The target is a MarR family winged helix-turn-helix transcriptional regulator from Bacteroidales; the chain used here may be one domain of it. MarR family proteins typically bind DNA and regulate transcription.

Target sequence: MDNEMISKMGFMMEQALGSMTSLLAAGFKAQGIDLPHSQYAVLRLLYTCNEPLTQIKIAEILKKDASAIKRTVDILERKGLVERKALNGRTNCVICTDKAFALKDAVTATANETLQMIFCDFTNEELKDFANILNRISESKNG

The starting binder is a 63-residue minibinder.

Starting binder sequence: MLTRKERLFQMSDRAFNEADYAYIEGRDALFRGGPTPEAIALFRKYAVYEALASKLERLAKRA

Co-folded model of the target and the binder:
């Protein structure tokens, strides 16, 4: 086991994630899609989740503080991309509007193009092994 | 036609967007090359726009 390599993995993961995040934001900007990363993160979650999400649950999933998520949702609401809808008497959920669904294909295509450019030089076996490692890392802390 | 309150929220939102972009670019620059003049300038831009956006948001809520 190479201890020097392991000790650098946290920093290497931060560098890789930062690069991916920057390229995604630049991709949206190049396509004329006004979607800063904090807003994209919320919208992507709403596009992919099959159940209603409260602002608190969005904050938990994205690992952001609740005030930051509230501000992001406020901005998305003013852009007409989300709305708050009563889930029950005390709780609102955040849902995509028709305008957000009309934008979904462009947002998804731009994000996929960026990610494909990042991953295009890796073999399917490398990507499969990488995904397995990431899943194992993500799940090991729940035990 | 936008009201004064709506115009202030629009200005605040644009400033928060600029802060967000500056923060993402600044973090990327920092992890690529450390605290270079470029990275420092991006975090300064983030701080300025974040403060402006927050001030505009407070004004909009009172409008």
């Amino acid at each position: 086991m190479d201890n020097e390599m392991i000790s650098k993995m946290g920093f290497m993961m931060e560098q890789a994630l930062g690069s991916m995040t920057s390229l995604l934001a630049a991709g949206f900007k190049a396509q004329g899609i006004d979607l800063p990363h904090s807003q994209y993160a919320v919208l992507r979650l709403l596009y992919t989740c099959n159940e209603p999400l409260t602002q608190i649950k969005i904050a938990e999933i994205l690992k952001k503080d609740a005030s930051a998520i509230k501000r992001t949702v406020d901005i998305l609401e003013r852009k007409g991309l989300v709305e708050r809808k009563a889930l029950n008497g005390r709780t609102n959920c955040v849902i995509c509007t028709d305008k957000a669904f009309a934008l979904k294909d462009a947002v998804t295509a731009t994000a996929n193009e960026t990610l494909q450019m990042i991953f295009c030089d890796f073999t399917n076996e490398e990507l499969k092994d990488f995904a397995n490692i990431l899943n194992r890392i993500s799940e090991s802390k729940n035990g | 036609m936008l009201t004064r309150k709506e115009r202030l929220f629009q200005m605040s939102d644009r400033a928060f967007n600029e802060a967000d972009y500056a923060y993402i670019e600044g973090r990327d620059a920092l992890f690529r090359g450390g605290p270079t003049p470029e990275a420092i300038a991006l975090f300064r831009k983030y701080a300025v726009y974040e403060a402006l956006a927050s001030k505009l948001e407070r004004l909009a809520k009172r409008a």

Every structure and every verdict on this page comes from computation, not from an experiment.

The site on the target combines helix residues (F11, E14, Q15, G18, S19, T21, S22, A25, H37, S38, Q39, R71, I75, R78, K79) with a loop, I33 to P36. It offers nonpolar patches, a positive cluster at R71, R78 and K79, and polar groups around S38. The binder meets it mostly with its helix 1, while helix 2 sits near R71 and D74. Each trial is compared with the baseline, the best design so far, and replaces it only by ranking higher.

## Trial 1: F16A/R27K/F31A

This triple replacement in binder helix 1 ranks lower than the baseline, which stays. In the baseline, binder F16 lies against target R71 and I75, and F31 covers F11, E14 and Q15. A16 only grazes I75, and A31 keeps Q15 alone, including the hydrogen bond from its own backbone. Residue 27 has only a slight contact with E14 either way. Alanine is probably too small to replace the phenylalanine contacts, though the three changes are not separated.

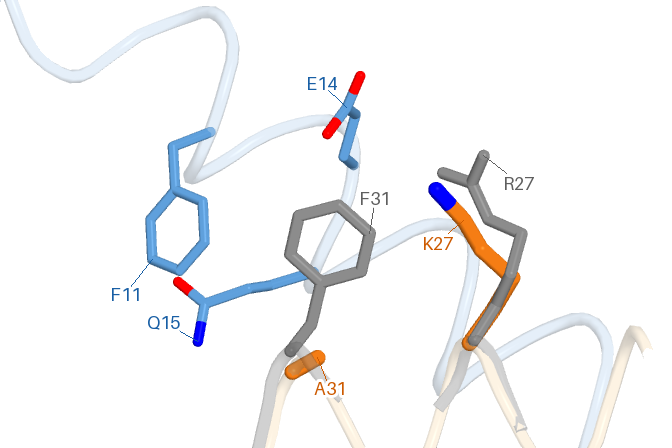
F31A and R27K near target F11, E14 and Q15, with the old side chains in gray, the new ones in orange and the target's residues in blue. Throughout, dashed lines are the polar contacts of just the one model drawn; the text counts only contacts that most of the models share.

## Trial 2: D13F

This single replacement in helix 1 is strongly disfavored by the calculation, and the baseline stays. Binder D13 rests on target I75 and forms a salt bridge with R78. With F13, the model no longer places the binder reliably, so no new contacts can be read. A likely reason is that phenylalanine has no charge to pair with R78.

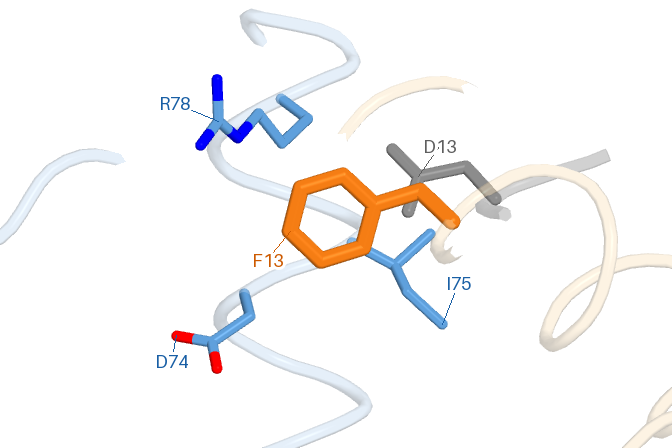
D13F beside target D74, I75 and R78.

## Trial 3: N17W

One helix 1 residue changes here, and the result scores far below the baseline, which is kept. Binder N17 touches target P36 and hydrogen-bonds to Q39. The W17 variant has no dependable modelled position. Tryptophan is much larger than asparagine, and its bulk may not fit at this spot.

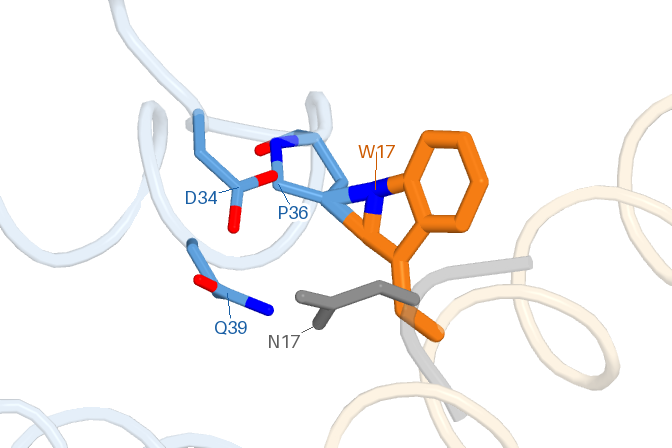
N17W beside target D34, P36 and Q39.

## Trial 4: F9Q/F31M/R32H

Together, these helix 1 replacements are computed to be unfavorable, and the baseline is unchanged. The contacts hardly move. Q9 still lies on target R78, M31 still covers F11, E14 and Q15 and keeps its backbone hydrogen bond to Q15, and H32 keeps the hydrogen bond to S19 that R32 makes. Elsewhere, binder K61 is no longer close to the like-charged K70. The listed contacts do not explain the lower rank.

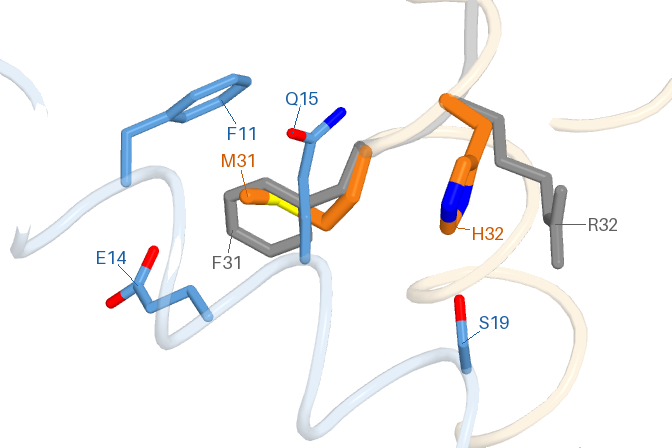
F31M and R32H near target F11, E14, Q15 and S19.

## Trial 5: F9M/Y21R/I24A

This set, again in helix 1, ranks far lower, so the baseline stays. Before the change, binder F9 lies on target R78, Y21 on P36, and I24 on T21, S22 and H37. Afterwards the predicted pose is too uncertain to assign contacts. The smaller A24 offers less nonpolar surface than I24, which may contribute, but the trial cannot say which replacement matters most.

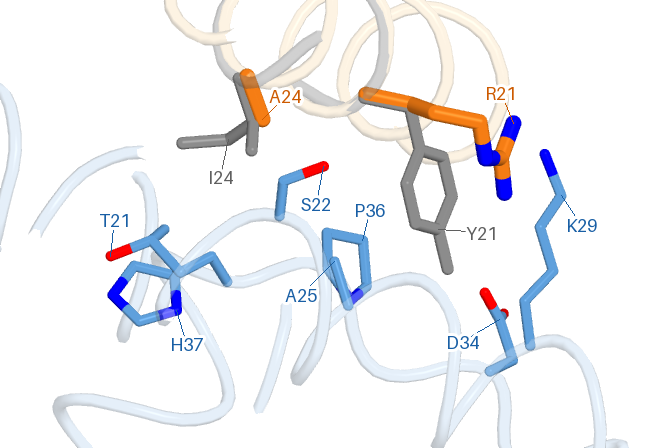
Y21R and I24A, laid onto the earlier design's pose, near target T21, S22, A25, K29, D34, P36 and H37.

## Trial 6: N17D

The replacement at position 17 is favored by the calculation, and N17D is carried forward in the new baseline. D17 keeps the contact with target P36 and the hydrogen bond to Q39, and adds a salt bridge with K79. It also sits near D34, a like charge that should count against it. Nearby, binder Y21 gains contact with L35, while I24 loses S22. The new pairing with K79 probably outweighs the repulsion from D34.

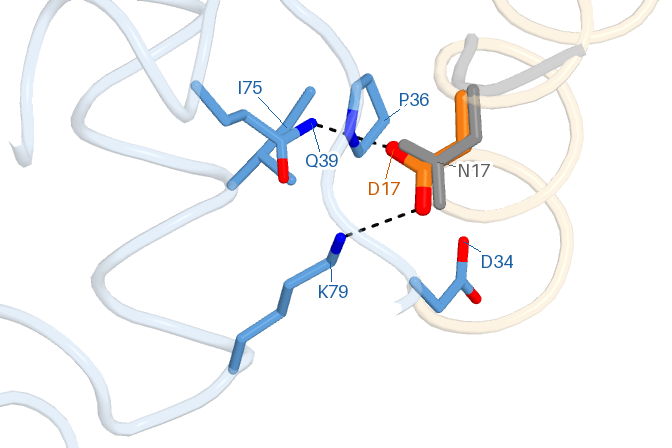
N17D among target D34, P36, Q39, I75 and K79.

## Trial 7: I24V/F31L/S54K

Two helix 1 replacements and one in helix 2 together score above the baseline, and all three are carried forward. V24 stays on target T21 and trades H37 for S22. L31 keeps all of F31's contacts with F11, E14 and Q15, including the backbone hydrogen bond. S54 has no steady contact, and K54 only grazes R71. Binder E57, itself unchanged, gains a salt bridge with R71. That opposite-charge pair may help, but the gain cannot be assigned to any one replacement.

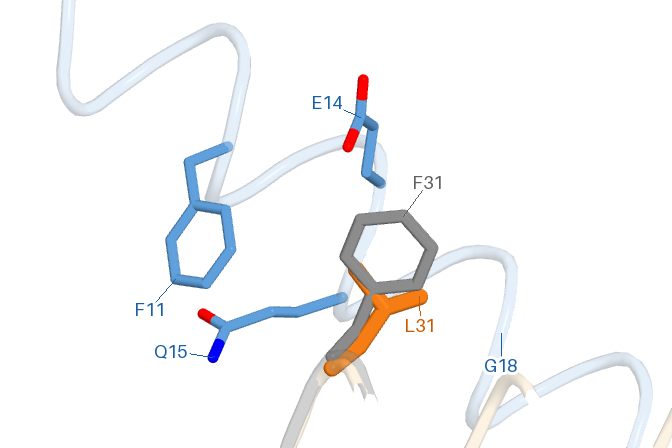
F31L near target F11, E14, Q15 and G18.

## Trial 8: D20A/R27I/D28E

This helix 1 combination is computed to be highly unfavorable, and the baseline stays. Binder D20 touches target P36, and its side chain hydrogen-bonds to S38 and to the backbone of H37 and S38. D28 touches G18 and S22, with a hydrogen bond to S22, while R27 has only slight contact with E14 and G18. The variant's placement is not trustworthy. Alanine cannot make D20's side-chain hydrogen bonds, a plausible part of the loss, though the other two changes are not ruled out.

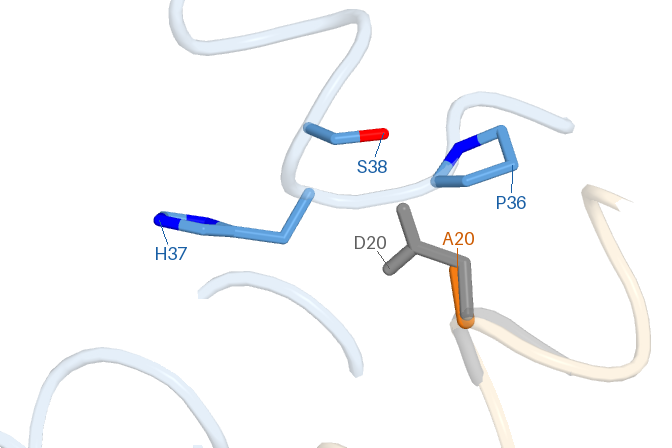
D20A, laid onto the earlier design's pose, near target P36, H37 and S38.

## Trial 9: D13Q

Position 13 is changed alone, and the variant ranks far below the baseline, which remains. Binder D13 contacts target I75 and R78 and forms a salt bridge with R78. Q13 still reaches I75 but touches K79 instead of R78, and the salt bridge is gone. Glutamine is polar but uncharged, so the missing negative charge is the likely reason.

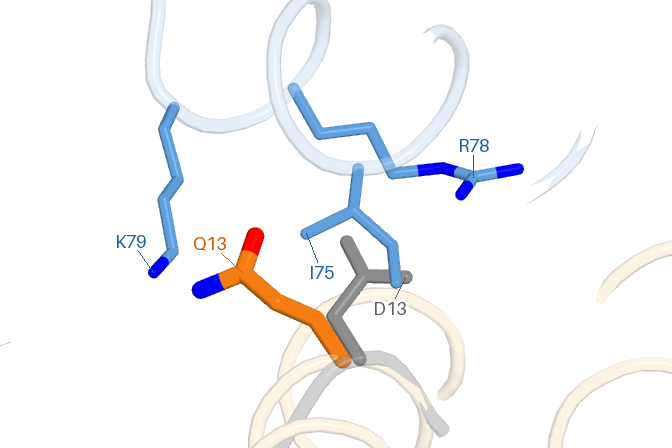
D13Q near target I75, R78 and K79.

## Trial 10: F9W/D17L/D20F

Three larger nonpolar side chains enter helix 1, and the calculation strongly disfavors them; the baseline stays. They replace F9 on target R78, D17 with its K79 salt bridge and Q39 hydrogen bond, and D20 with its hydrogen bonds around H37 and S38. No reliable pose results. Removing two acids from a polar, partly positive surface probably hurts, but the effects are not separated.

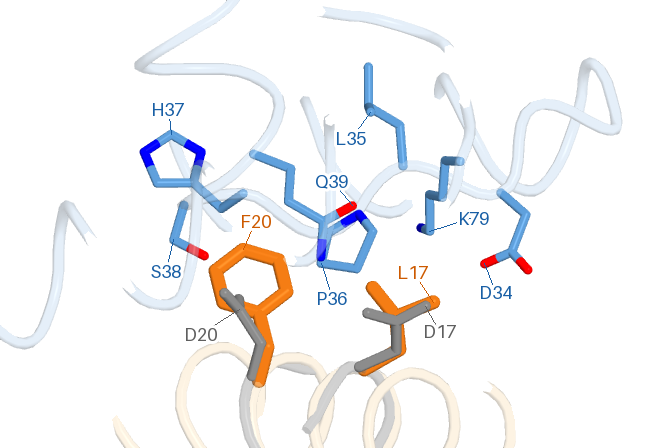
D17L and D20F, laid onto the earlier design's pose, near target D34, L35, P36, H37, S38, Q39 and K79.

## Trial 11: D20E

With this one replacement, the design ranks about level with the baseline, which is kept. E20 still touches target P36 and hydrogen-bonds to S38 and its backbone. It loses the hydrogen bond to the backbone of H37 but gains contact with H37 and S38. Glutamate keeps the same acidic group on a longer side chain, which probably explains the near tie.

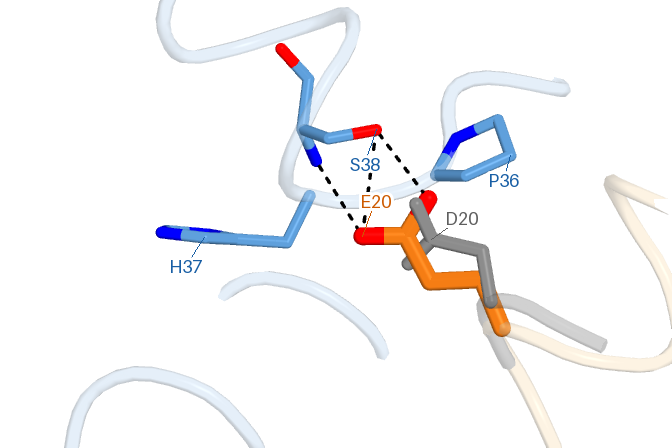
D20E near target P36, H37 and S38.

## Trial 12: F9Q/D13R/R27Y

This helix 1 trio scores far below the baseline, which stays. At the start of the trial, binder F9 lies on target R78, D13 forms its salt bridge with R78, and R27 has slight contact with E14 and G18. The variant's interface cannot be modelled with confidence. D13R would put a positive charge where a negative one faces R78, so repulsion is a reasonable suspicion, though not an isolated cause.

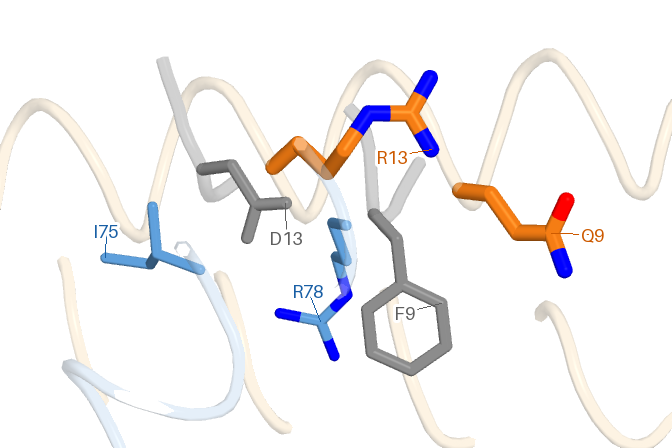
F9Q and D13R near target I75 and R78.

## Trial 13: D20F

Now F20 is tested by itself, and it is strongly disfavored by the calculation; the baseline is unchanged. The D20 contacts at stake are those with target P36 and the hydrogen bonds to S38 and the backbone of H37 and S38. The model gives no dependable placement for the variant. Phenylalanine's side chain cannot form these hydrogen bonds, the probable reason. This replacement alone is enough for a large predicted loss.

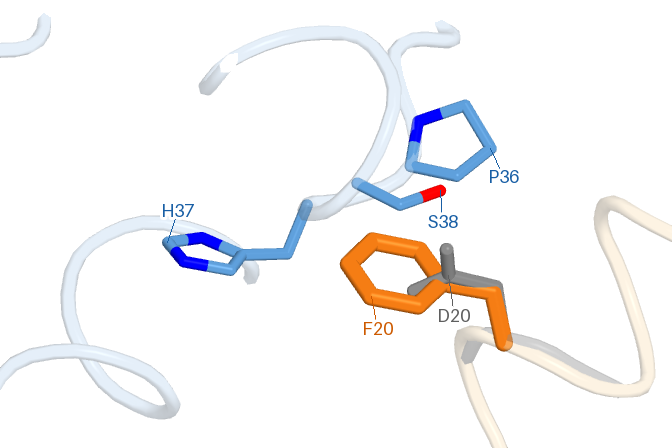
D20F, laid onto the earlier design's pose, near target P36, H37 and S38.

## Trial 14: F16Q/D17G/L31Y

These three helix 1 replacements rank far lower together, and the baseline stays. Two of them add polar contacts: Q16 hydrogen-bonds to target R71 while still touching R71 and I75, and Y31 adds a hydrogen bond to E14 while keeping L31's contacts. G17, however, only grazes P36, losing the K79 salt bridge and the Q39 hydrogen bond. D20 also loses its hydrogen bond to the backbone of H37, while Y21 gains contact with K29. Glycine's lack of a side chain may account for much of the loss, but this is not isolated.

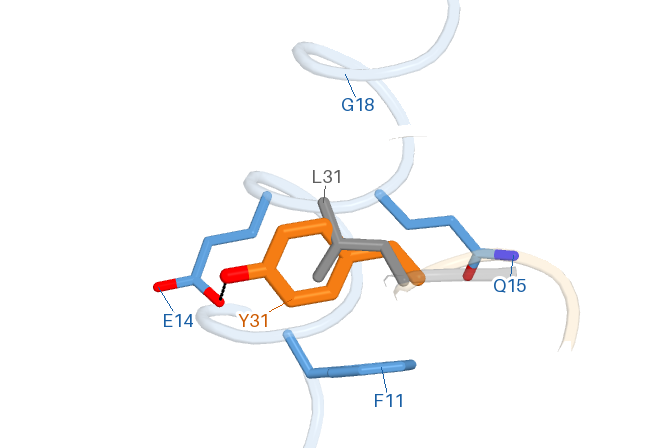
L31Y near target F11, E14, Q15 and G18.

## Trial 15: D13Q/D20N/V24Q

The combination is computed to be far less favorable than the baseline, which is retained. It changes D13 at target I75 and R78, D20 at P36, H37 and S38, and V24 at T21 and S22. Its pose is unreliable. D13Q alone already brings a large predicted loss, probably because its charge is missing, so the added effects of N20 and Q24 stay unknown.

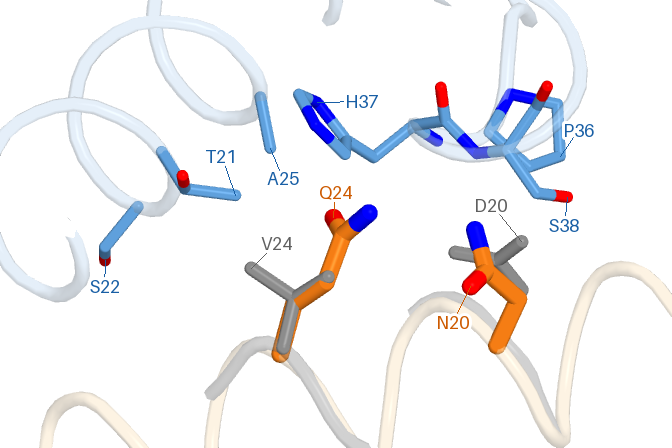
D20N and V24Q, laid onto the earlier design's pose, near target T21, S22, A25, P36, H37 and S38.

## Trial 16: D13F/R14K/E57W

Helix 1 and helix 2 both change, and the variant ranks far below the baseline, which stays. In the baseline, binder D13, R14 and E57 form salt bridges with target R78, D34 and R71, respectively. After the replacements, no contact can be assigned confidently. K14 keeps its positive charge, but F13 and W57 remove negative charges that face arginines, a likely source of trouble. D13F was also strongly disfavored alone in the starting design.

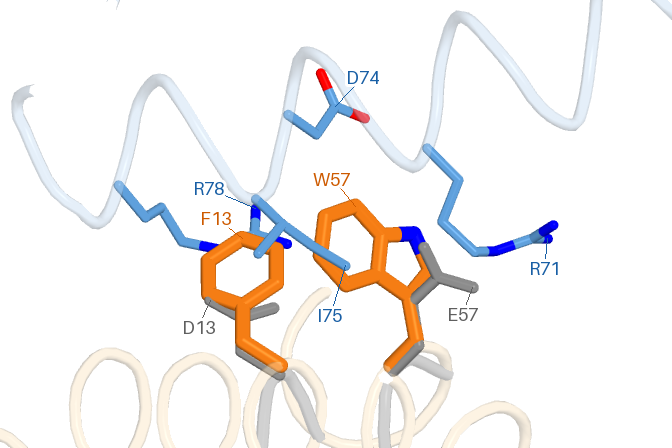
D13F and E57W, laid onto the earlier design's pose, near target R71, D74, I75 and R78.

## Trial 17: D20S

This single replacement scores far below the baseline, which stays. S20 keeps contact with target P36 but loses every hydrogen bond that D20 makes to S38 and to the backbone of H37 and S38. Serine is polar, but shorter than aspartate and uncharged, which probably leaves it unable to hold these contacts.

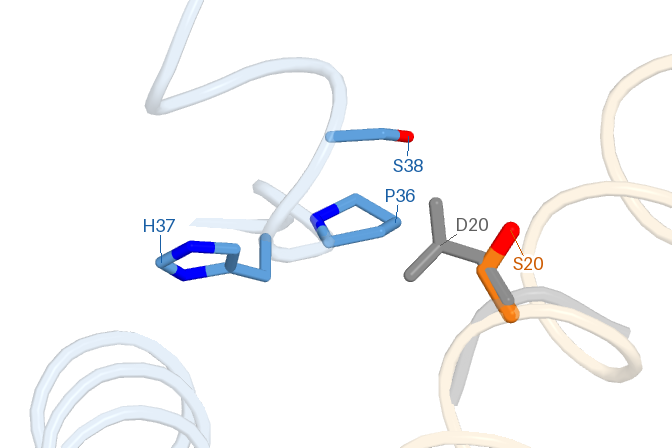
D20S near target P36, H37 and S38.

## Final design

The best design carries N17D, I24V, F31L and S54K, and ranks far above the starting binder. Its interface is modelled with confidence.

Final binder sequence: MLTRKERLFQMSDRAFDEADYAYVEGRDALLRGGPTPEAIALFRKYAVYEALAKKLERLAKRA

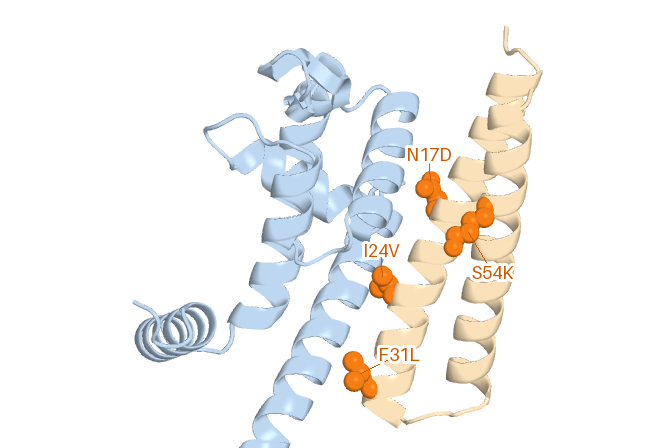
The whole final complex, with the target in pale blue, the binder in pale orange, and the side chains that differ from the start as orange spheres.

## What this target wants from a binder

The predictions favor a helix that sets acids against the target's positive and polar groups and nonpolar side chains against its greasier patches.

Position 13 should stay aspartate, facing R78: phenylalanine and glutamine each bring a large predicted loss alone. Position 20 needs an acid near H37 and S38. Glutamate roughly matches aspartate, while phenylalanine and serine alone do not. At position 17, aspartate ranks above asparagine, probably through K79 and despite nearby D34; avoid tryptophan there.

Other lessons are less certain because the edits came together. Position 31 suits a nonpolar side chain that covers F11, E14 and Q15, and leucine is part of the best design. Position 24 holds isoleucine or valine near T21; alanine and glutamine appear only in disfavored sets. F9 and F16 are best left in place, since no set that changes them ranks higher. In helix 2, keeping E57 opposite R71 is sensible, though its value is not isolated.

Above all, avoid trading the acids at 13, 17 and 20 for bulky nonpolar groups, and do not assume that an added hydrogen bond makes up for a lost charge.